# Antibody Fv variants against UPF0125 protein SKTS_36600

Target, UPF0125 protein SKTS_36600: MIVGVAYAATTRQAWLTVQLPDGATVKDAIERSGVLKQFPEIDLEQQKVGIFSKVCKLDAVLADGDRVEIYRPITCDPKAVRRKAKAEGAESDEAS

Starting Fv, with heavy (HC) and light (LC) chains each numbered sequentially: VH: QVQLVQSGAEVKKPGASVKVSCKAFGYTFEYEYIHWVRQAPGQGLEWVGWILEYDGVTNYAQKFQGRVTMTRDTSISTAYMELSRLRSDDTAVYYCARNGPRGFSFAIWGQGTMVTVSS VL: DIQMTQSPSSVSASVGDRVTIACRASESILNVLNWYQQRPGKAPQLLIYAASKLQSGVPSRFSGSGSGTDFTLTINSLQPEDFATYYCQQLYTLPSTFGGGTKLEIK

Predicted complex (target, then binder):
């Protein structure tokens, strides 16, 4: 089966496609995609993952055409999120 | 019913900017990629970029780098696309779209916003 | 960037006809190929995703085939509502790119 793996960091992003055996899991897709090597900051113990914009567990079974999404950890401080947005010069969550 | 509703048509002069809104209904505005696609009159579809609702990170097609800014306001479930230094060849219908149940397709589209750039 | 070439640019056909539309990618996109229908004055609507999978609510007279670089949309037994413009799209890599469109006109 063919699935996608997406990860969006502030300056670097992944939009990957990976071929997997039937019955593969979210964890299998992430590991097979090479995204962990490309983005060593990803810590699956600390970060939410999802399929179709719905949070799920790493052992969730994939269907052909699914997109696995890895979300940045929400820092415990809303000011940290605002500082990242300000540093990029594009937006602020508090402006929304 | 999942729905994207866009702001109304705009008429602008060359050199101005336009900001189009895309308000989401019928789902939690949190984890979706909102894509923007434009279509000049009588022409095909052209991908402009996306914004991730979650944290506001963006990806822009190279053609629009430096002229497009995408933002979102999670409190009102709304994404925005702003295009600056407008030229007559920016005249187009601008669509927002979100991924479908398979992340490799655009299953849900806004109705489109006509932006006309003329002197 | 992956270029998508669609052919023909237009086709004239009658209700009940069978129509095929071709889409070619400049490099392999596996099966990450979508088809959209656009009626005049309307937003595009998804017909086919993953080259061959029918979107929910789309009539079974629509079918897609192909993988790699060569893809086909087939419409069996055309209906009056099928006269529209059809676009292929790859979302295998960014930027996403669309074919130039195929206008299907009533004969």

All structures and binding outcomes below were computed, and none was measured.

## CDR-H1 and neighbouring loops

The first design carried HC Y31F. HC Tyr31 had rested against target Ser53, Val55 and Tyr71, with a backbone hydrogen bond to Ser53. The predicted affinity roughly equalled that of the start, and the edit was not kept. Phenylalanine preserved those contacts, suggesting that the hydroxyl added little in this setting.

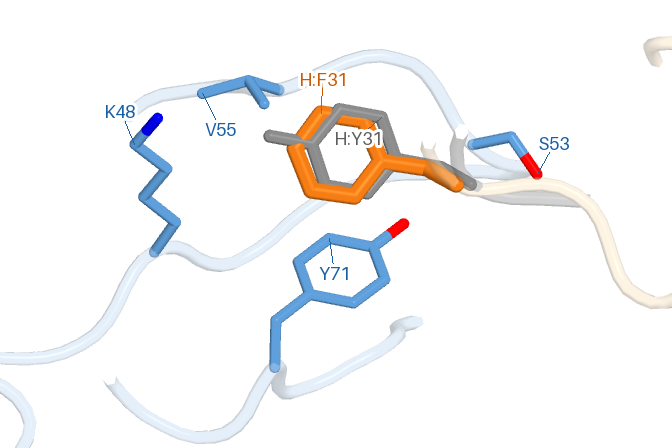
HC Y31F, with the old side chain gray, the new one orange, and target Lys48, Ser53, Val55 and Tyr71 blue. In every panel, a dashed line is a polar contact in that particular model; a bond that most other predictions lack is treated as absent in the text.

HC Y33R replaced a tyrosine lying against target Ala6, Trp15 and Glu69. In silico, the edit raised affinity, and it was carried forward. HC Arg33 stayed against Trp15 and formed a salt bridge with Glu69. That charge pairing probably outweighed the cost of approaching the positive target Arg67.

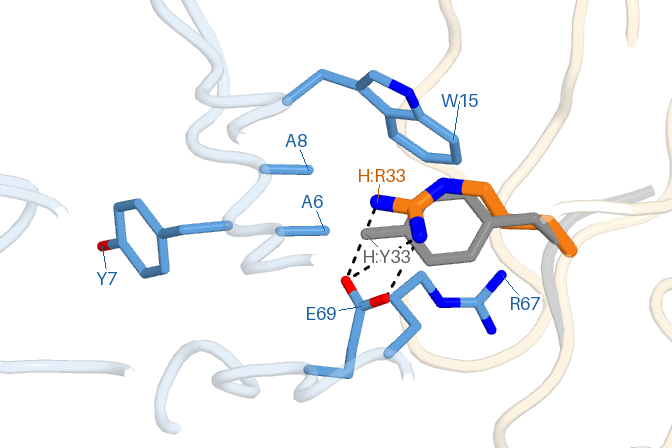
HC Y33R near target Ala6, Trp15, Arg67 and Glu69.

HC R33H and HC N99Y were made together. HC Arg33 had engaged target Trp15 and Glu69, while HC Asn99 grazed target Arg67. The computed outcome for binding was a large decline, and both edits were dropped. No reliable bound structure emerged. Loss of the salt bridge and crowding by the tyrosine were both plausible causes, but they could not be separated.

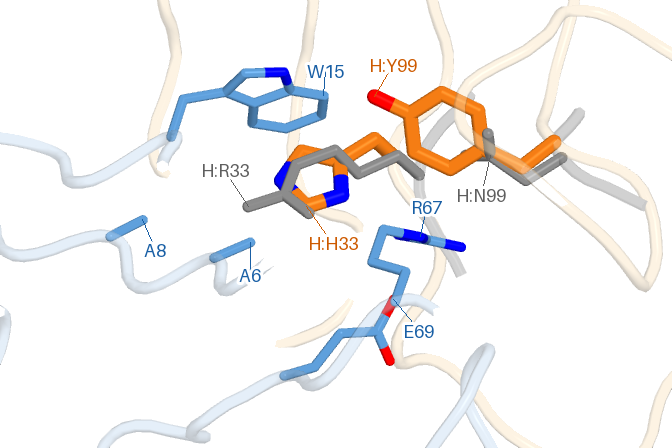
HC R33H and HC N99Y with target Trp15, Arg67 and Glu69.

The next design paired HC Y31Q with HC Y54A. HC Tyr31 had touched target Lys48, Ser53, Val55 and Tyr71, and HC Tyr54 had lain against target Tyr71 and Arg72. This variant was predicted to bind about as well as the best design so far and was set aside. HC Gln31 retained only Tyr71, and HC Ala54 had no lasting partner. A new salt bridge from HC Glu32 to target Arg67 may have offset the losses.

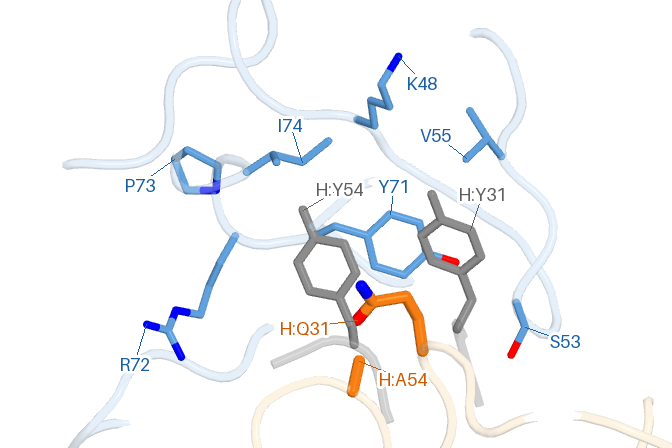
HC Y31Q and HC Y54A with target Lys48, Ser53, Val55, Tyr71 and Arg72.

HC E32D and LC Y92V shortened a glutamate hydrogen-bonded to target Ser53 and removed a ring resting on target Thr17. After these edits, the modelled binder held on more tightly than the best design so far, and both were carried forward. HC Asp32 kept the Ser53 bond, LC Val92 only brushed target Trp15 and Thr17, and the LC Leu91 backbone gained a hydrogen bond to target Arg67. A shorter acid may make the same bond with less loss of freedom, but neither edit could be credited alone.

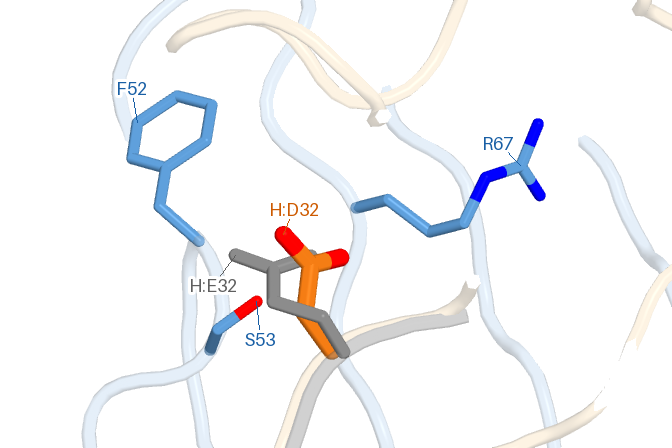
HC E32D near target Phe52, Ser53 and Arg67.

## CDR-H2 and the light-chain loops

HC V57I was combined with LC V92Y. HC Val57 had sat against target Ala8, Ala9 and Thr10, while LC Val92 made only glancing contact. The predicted affinity about matched that of the best design so far, so both valines stayed. HC Ile57 additionally reached target Arg72, and LC Tyr92 regained target Thr17, but the extra contact brought no evident benefit.

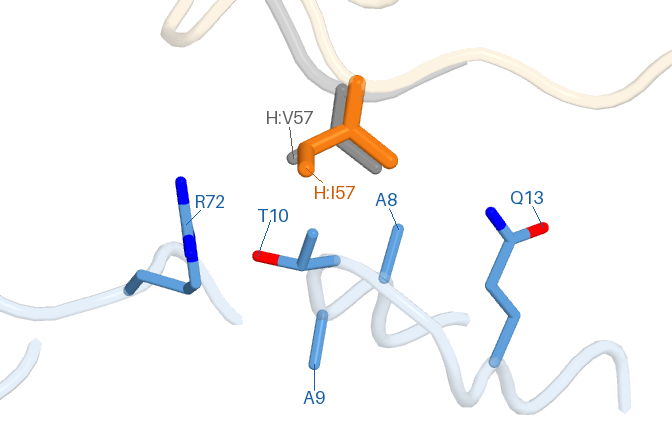
HC V57I near target Ala8, Ala9, Thr10 and Arg72.

HC Y54D replaced the tyrosine that leaned on target Tyr71 and Arg72 and hydrogen-bonded to the Arg72 backbone. In silico, the edit lowered affinity, and it was dropped. HC Asp54 found no stable contact, even with Arg72 nearby. Alanine had been tolerated here alongside HC Y31Q, so ring loss was an incomplete explanation. Placing another negative charge between HC Glu53 and HC Asp55 may also have been costly.

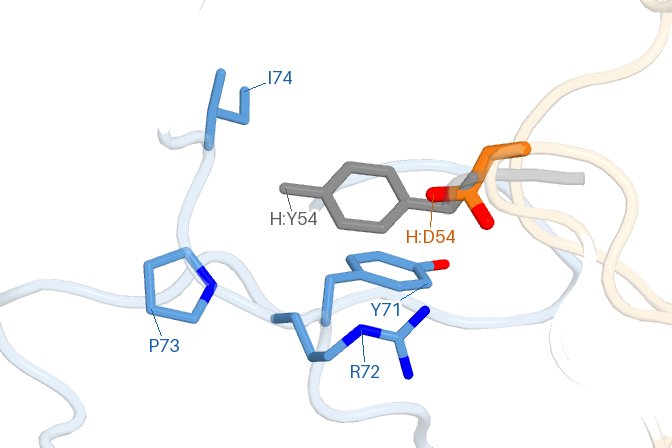
HC Y54D near target Tyr71, Arg72, Pro73 and Ile74.

LC L30Y enlarged a leucine that touched target Ile2. The computed outcome for binding was essentially no change, and leucine was retained. LC Tyr30 reached target Thr17 as well as Ile2, and LC Val32 also met Ile2. This patch apparently had room for a ring without needing one.

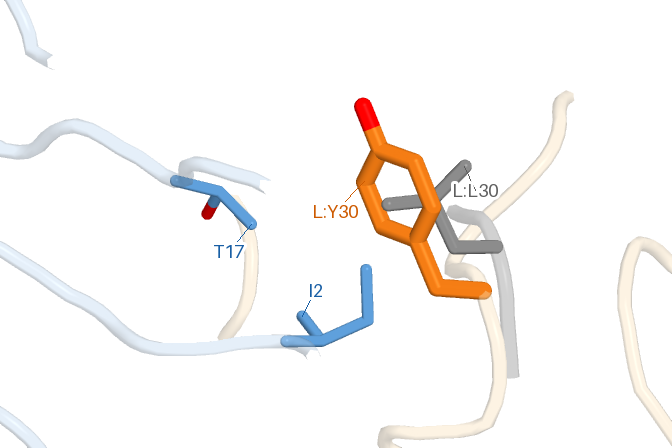
LC L30Y near target Ile2 and Thr17.

HC V57W put tryptophan where valine had met target Ala8, Ala9 and Thr10. The variant was predicted to bind far worse than the best design so far and was discarded. HC Trp57 touched the same residues, but HC Trp50 lost target Ala8 and HC Asn59 lost its hydrogen bond to target Gln13. The bulky ring probably disturbed the seating of CDR-H2, and new CDR-H3 contacts did not compensate.

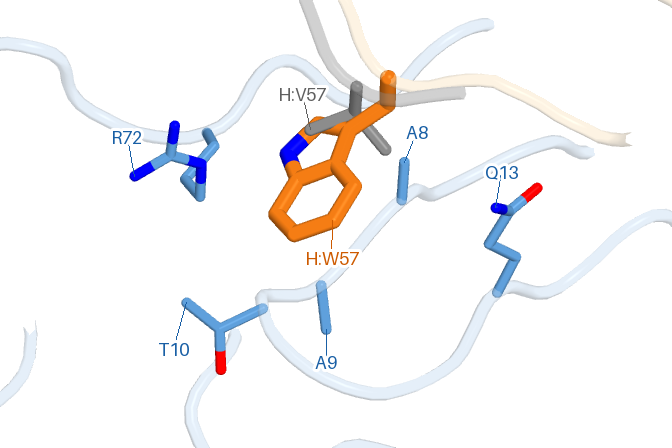
HC V57W near target Ala8, Ala9, Thr10 and Gln13.

LC L91K changed a leucine that lay against target Trp15 and used its backbone to hydrogen-bond to Trp15 and target Arg67. After the edit, the modelled binder held on more loosely than the best design so far, so leucine stayed. LC Lys91 kept only the backbone bond to Trp15 and brought positive charge near Arg67. Lost hydrophobic packing and charge repulsion were the likely costs.

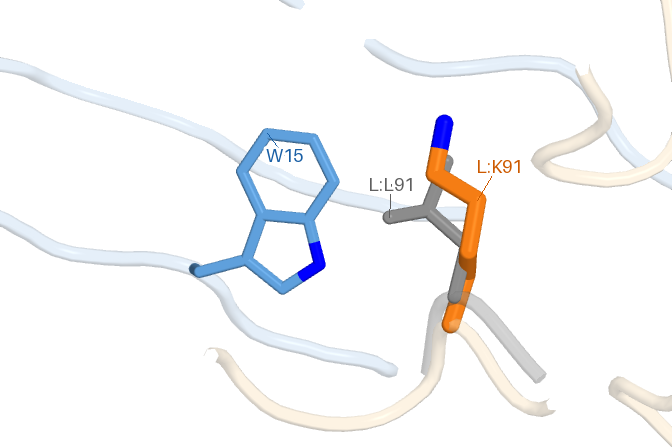
LC L91K beside target Trp15.

LC V92N replaced the valine that skimmed target Trp15 and Thr17. The expected affinity was level with that of the best design so far, and the edit was not kept. LC Asn92 hydrogen-bonded to Thr17, perhaps merely replacing bonds that both side chains could make with water.

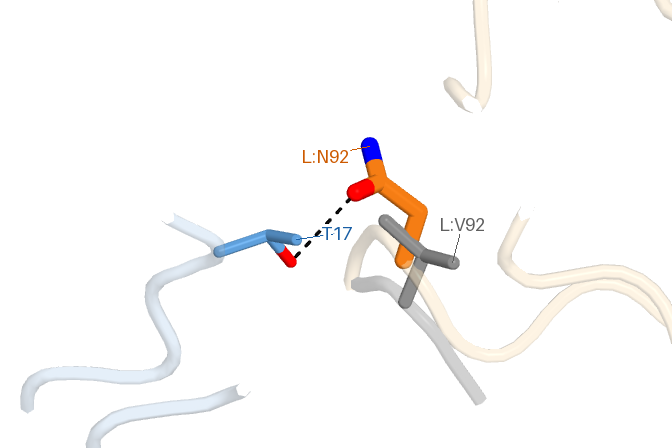
LC V92N beside target Thr17.

## Across the heavy-chain loops

HC R33L removed the arginine that touched target Trp15 and paired with target Glu69. In silico, affinity fell, and arginine was retained. HC Leu33 still met Trp15 but could not form the salt bridge. Together with the earlier tyrosine comparison, this suggested that charge pairing mattered more here than hydrophobic contact alone.

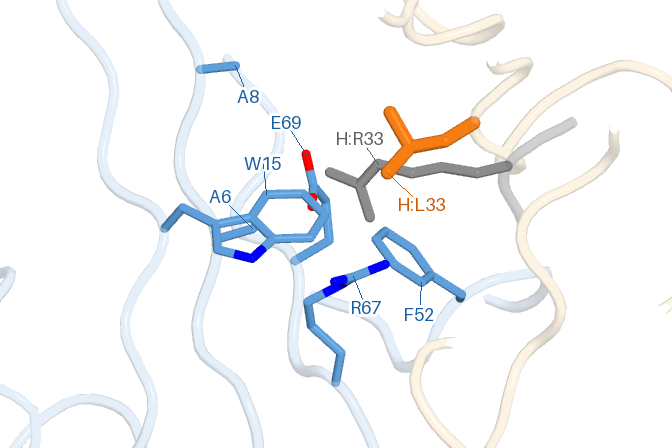
HC R33L near target Trp15, Arg67 and Glu69.

HC Y54Q and HC P101L came together. HC Tyr54 had engaged target Tyr71 and Arg72, while HC Pro101 scarcely reached target Phe52. The predicted outcome for binding was a decline, and neither edit was kept. HC Gln54 held Tyr71 and the bond to the Arg72 backbone but no longer packed against Arg72. HC Leu101 settled on Phe52 as HC Arg102 lost it. Either change could have been responsible.

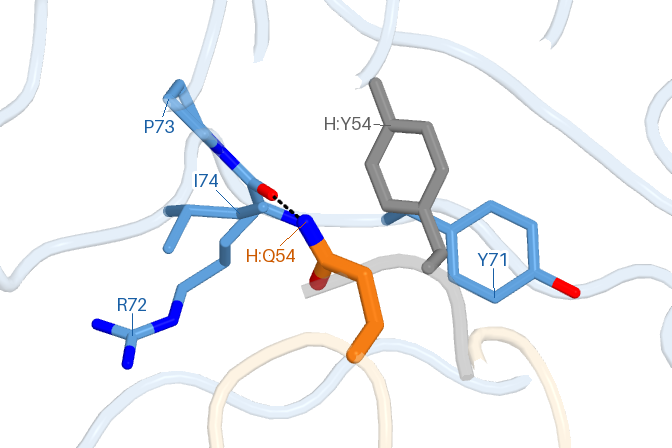
HC Y54Q near target Tyr71, Arg72, Pro73 and Ile74.

HC R102E reversed the charge of an arginine that touched target Phe52 and Gly65 and formed a salt bridge with target Asp66. This variant was predicted to bind better than the best design so far and was carried forward. HC Glu102 kept only Gly65, while HC Phe104 gained target Thr17 and LC Val32 gained target Ile2. The local contacts did not explain the gain, though releasing the salt bridge may have let neighbouring residues settle more favourably.

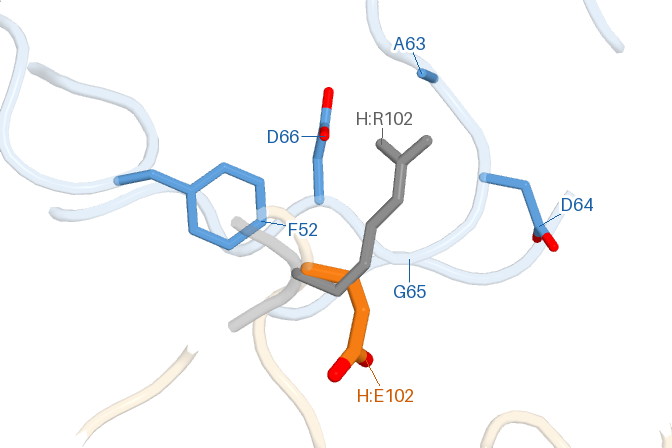
HC R102E near target Phe52, Asp64, Gly65 and Asp66.

HC Y31H replaced a tyrosine that hydrogen-bonded to target Lys48 and rested on target Ser53, Val55 and Tyr71. After the edit, the modelled binder held on far more loosely than the best design so far, and tyrosine stayed. The binder could not be placed with confidence, so no contacts explained why histidine fared so differently from phenylalanine or glutamine in earlier designs.

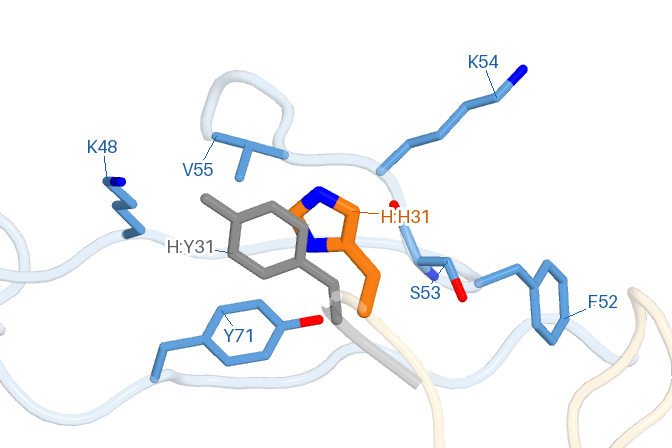
HC Y31H laid onto the earlier design's pose, with target Lys48, Ser53, Val55 and Tyr71.

## CDR-H2 and its surroundings

HC V57I was made alone, at the valine facing target Ala8, Ala9 and Thr10. The computed affinity approximately equalled that of the best design so far, and valine was retained. HC Ile57 again reached target Arg72, while LC Leu91 lost its backbone bond to target Arg67. The site seemed to accommodate an extra carbon, though not the bulk of tryptophan.

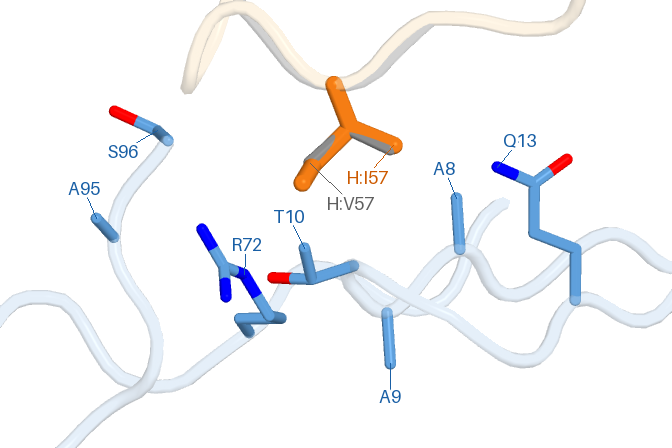
HC V57I with target Ala8, Ala9, Thr10, Gln13 and Arg72.

HC E53T changed a glutamate with no persistent target contact. In silico, the edit raised affinity, and it was carried forward. HC Thr53 had no steady partner either, but HC Leu52 now met target Glu69 and HC Arg98 hydrogen-bonded to target Ser53. The benefit was probably indirect, through loop shape or reduced negative charge on a loop approaching Glu69.

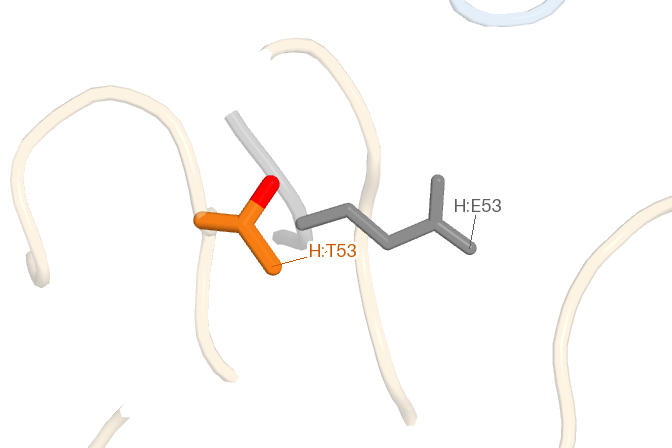
HC E53T, with no target residue close enough to be drawn.

HC N59A and LC L94V trimmed an asparagine hydrogen-bonded to target Gln13 and a leucine lying against target Trp15. The predicted outcome for binding was a decline, and both edits were dropped. HC Ala59 hardly reached Gln13, whereas LC Val94 still touched Trp15. The missing hydrogen bond was a plausible cause, although the smaller valine could also have contributed.

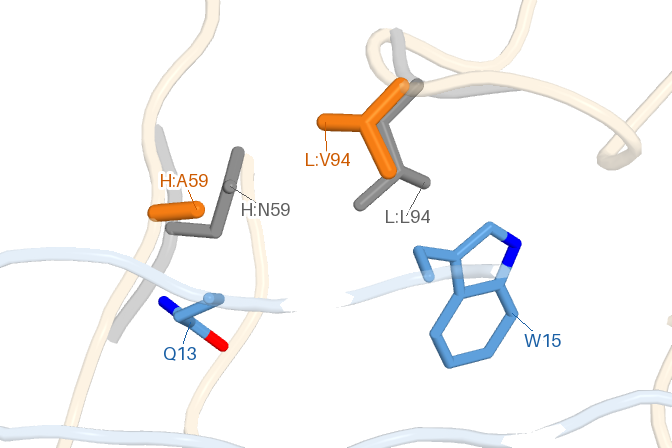
LC L94V and HC N59A with target Gln13 and Trp15.

## The whole interface

The best design overall carried HC E32D, HC Y33R, HC E53T, HC R102E and LC Y92V. It was predicted to bind far better than the start, with a confidently modelled interface.

Final sequence: VH: QVQLVQSGAEVKKPGASVKVSCKAFGYTFEYDRIHWVRQAPGQGLEWVGWILTYDGVTNYAQKFQGRVTMTRDTSISTAYMELSRLRSDDTAVYYCARNGPEGFSFAIWGQGTMVTVSS VL: DIQMTQSPSSVSASVGDRVTIACRASESILNVLNWYQQRPGKAPQLLIYAASKLQSGVPSRFSGSGSGTDFTLTINSLQPEDFATYYCQQLVTLPSTFGGGTKLEIK

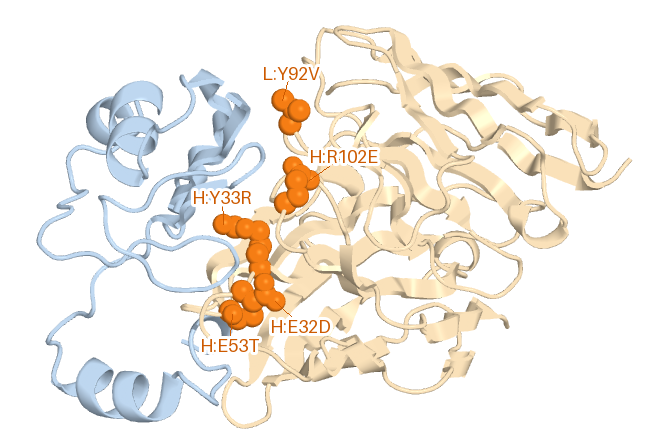
The final complex, with the target pale blue, the binder pale orange, and side chains that differ from the start as orange spheres.

The predictions favoured arginine at HC 33 to pair with target Glu69, and hydrophobic cover for target Trp15 from HC Trp50, LC Leu91 and LC Leu94. They suited a compact branched residue at HC 57, facing target Ala8 to Thr10. Tyrosines at HC 31 and HC 54 flanked target Tyr71, and no replacement improved on them, although some were tolerated. Short polar residues supplied hydrogen bonds, HC Asp32 to target Ser53 and HC Asn59 to target Gln13, though neither was tested alone.

The models also preferred threonine to glutamate at HC 53 and glutamate to arginine at HC 102, while LC 30 and LC 92 were permissive. HC Phe104 covered target Ile2 to Gly4, and salt bridges joined HC Asp55 to target Arg72 and LC Lys53 to target Asp64, but these positions were never varied.

The predictions argued against tryptophan at HC 57, histidine at HC 31, aspartate at HC 54, lysine at LC 91 and loss of the positive charge at HC 33. Overall, they favoured side chains of fitting size and charge over ones that simply touched more of the target.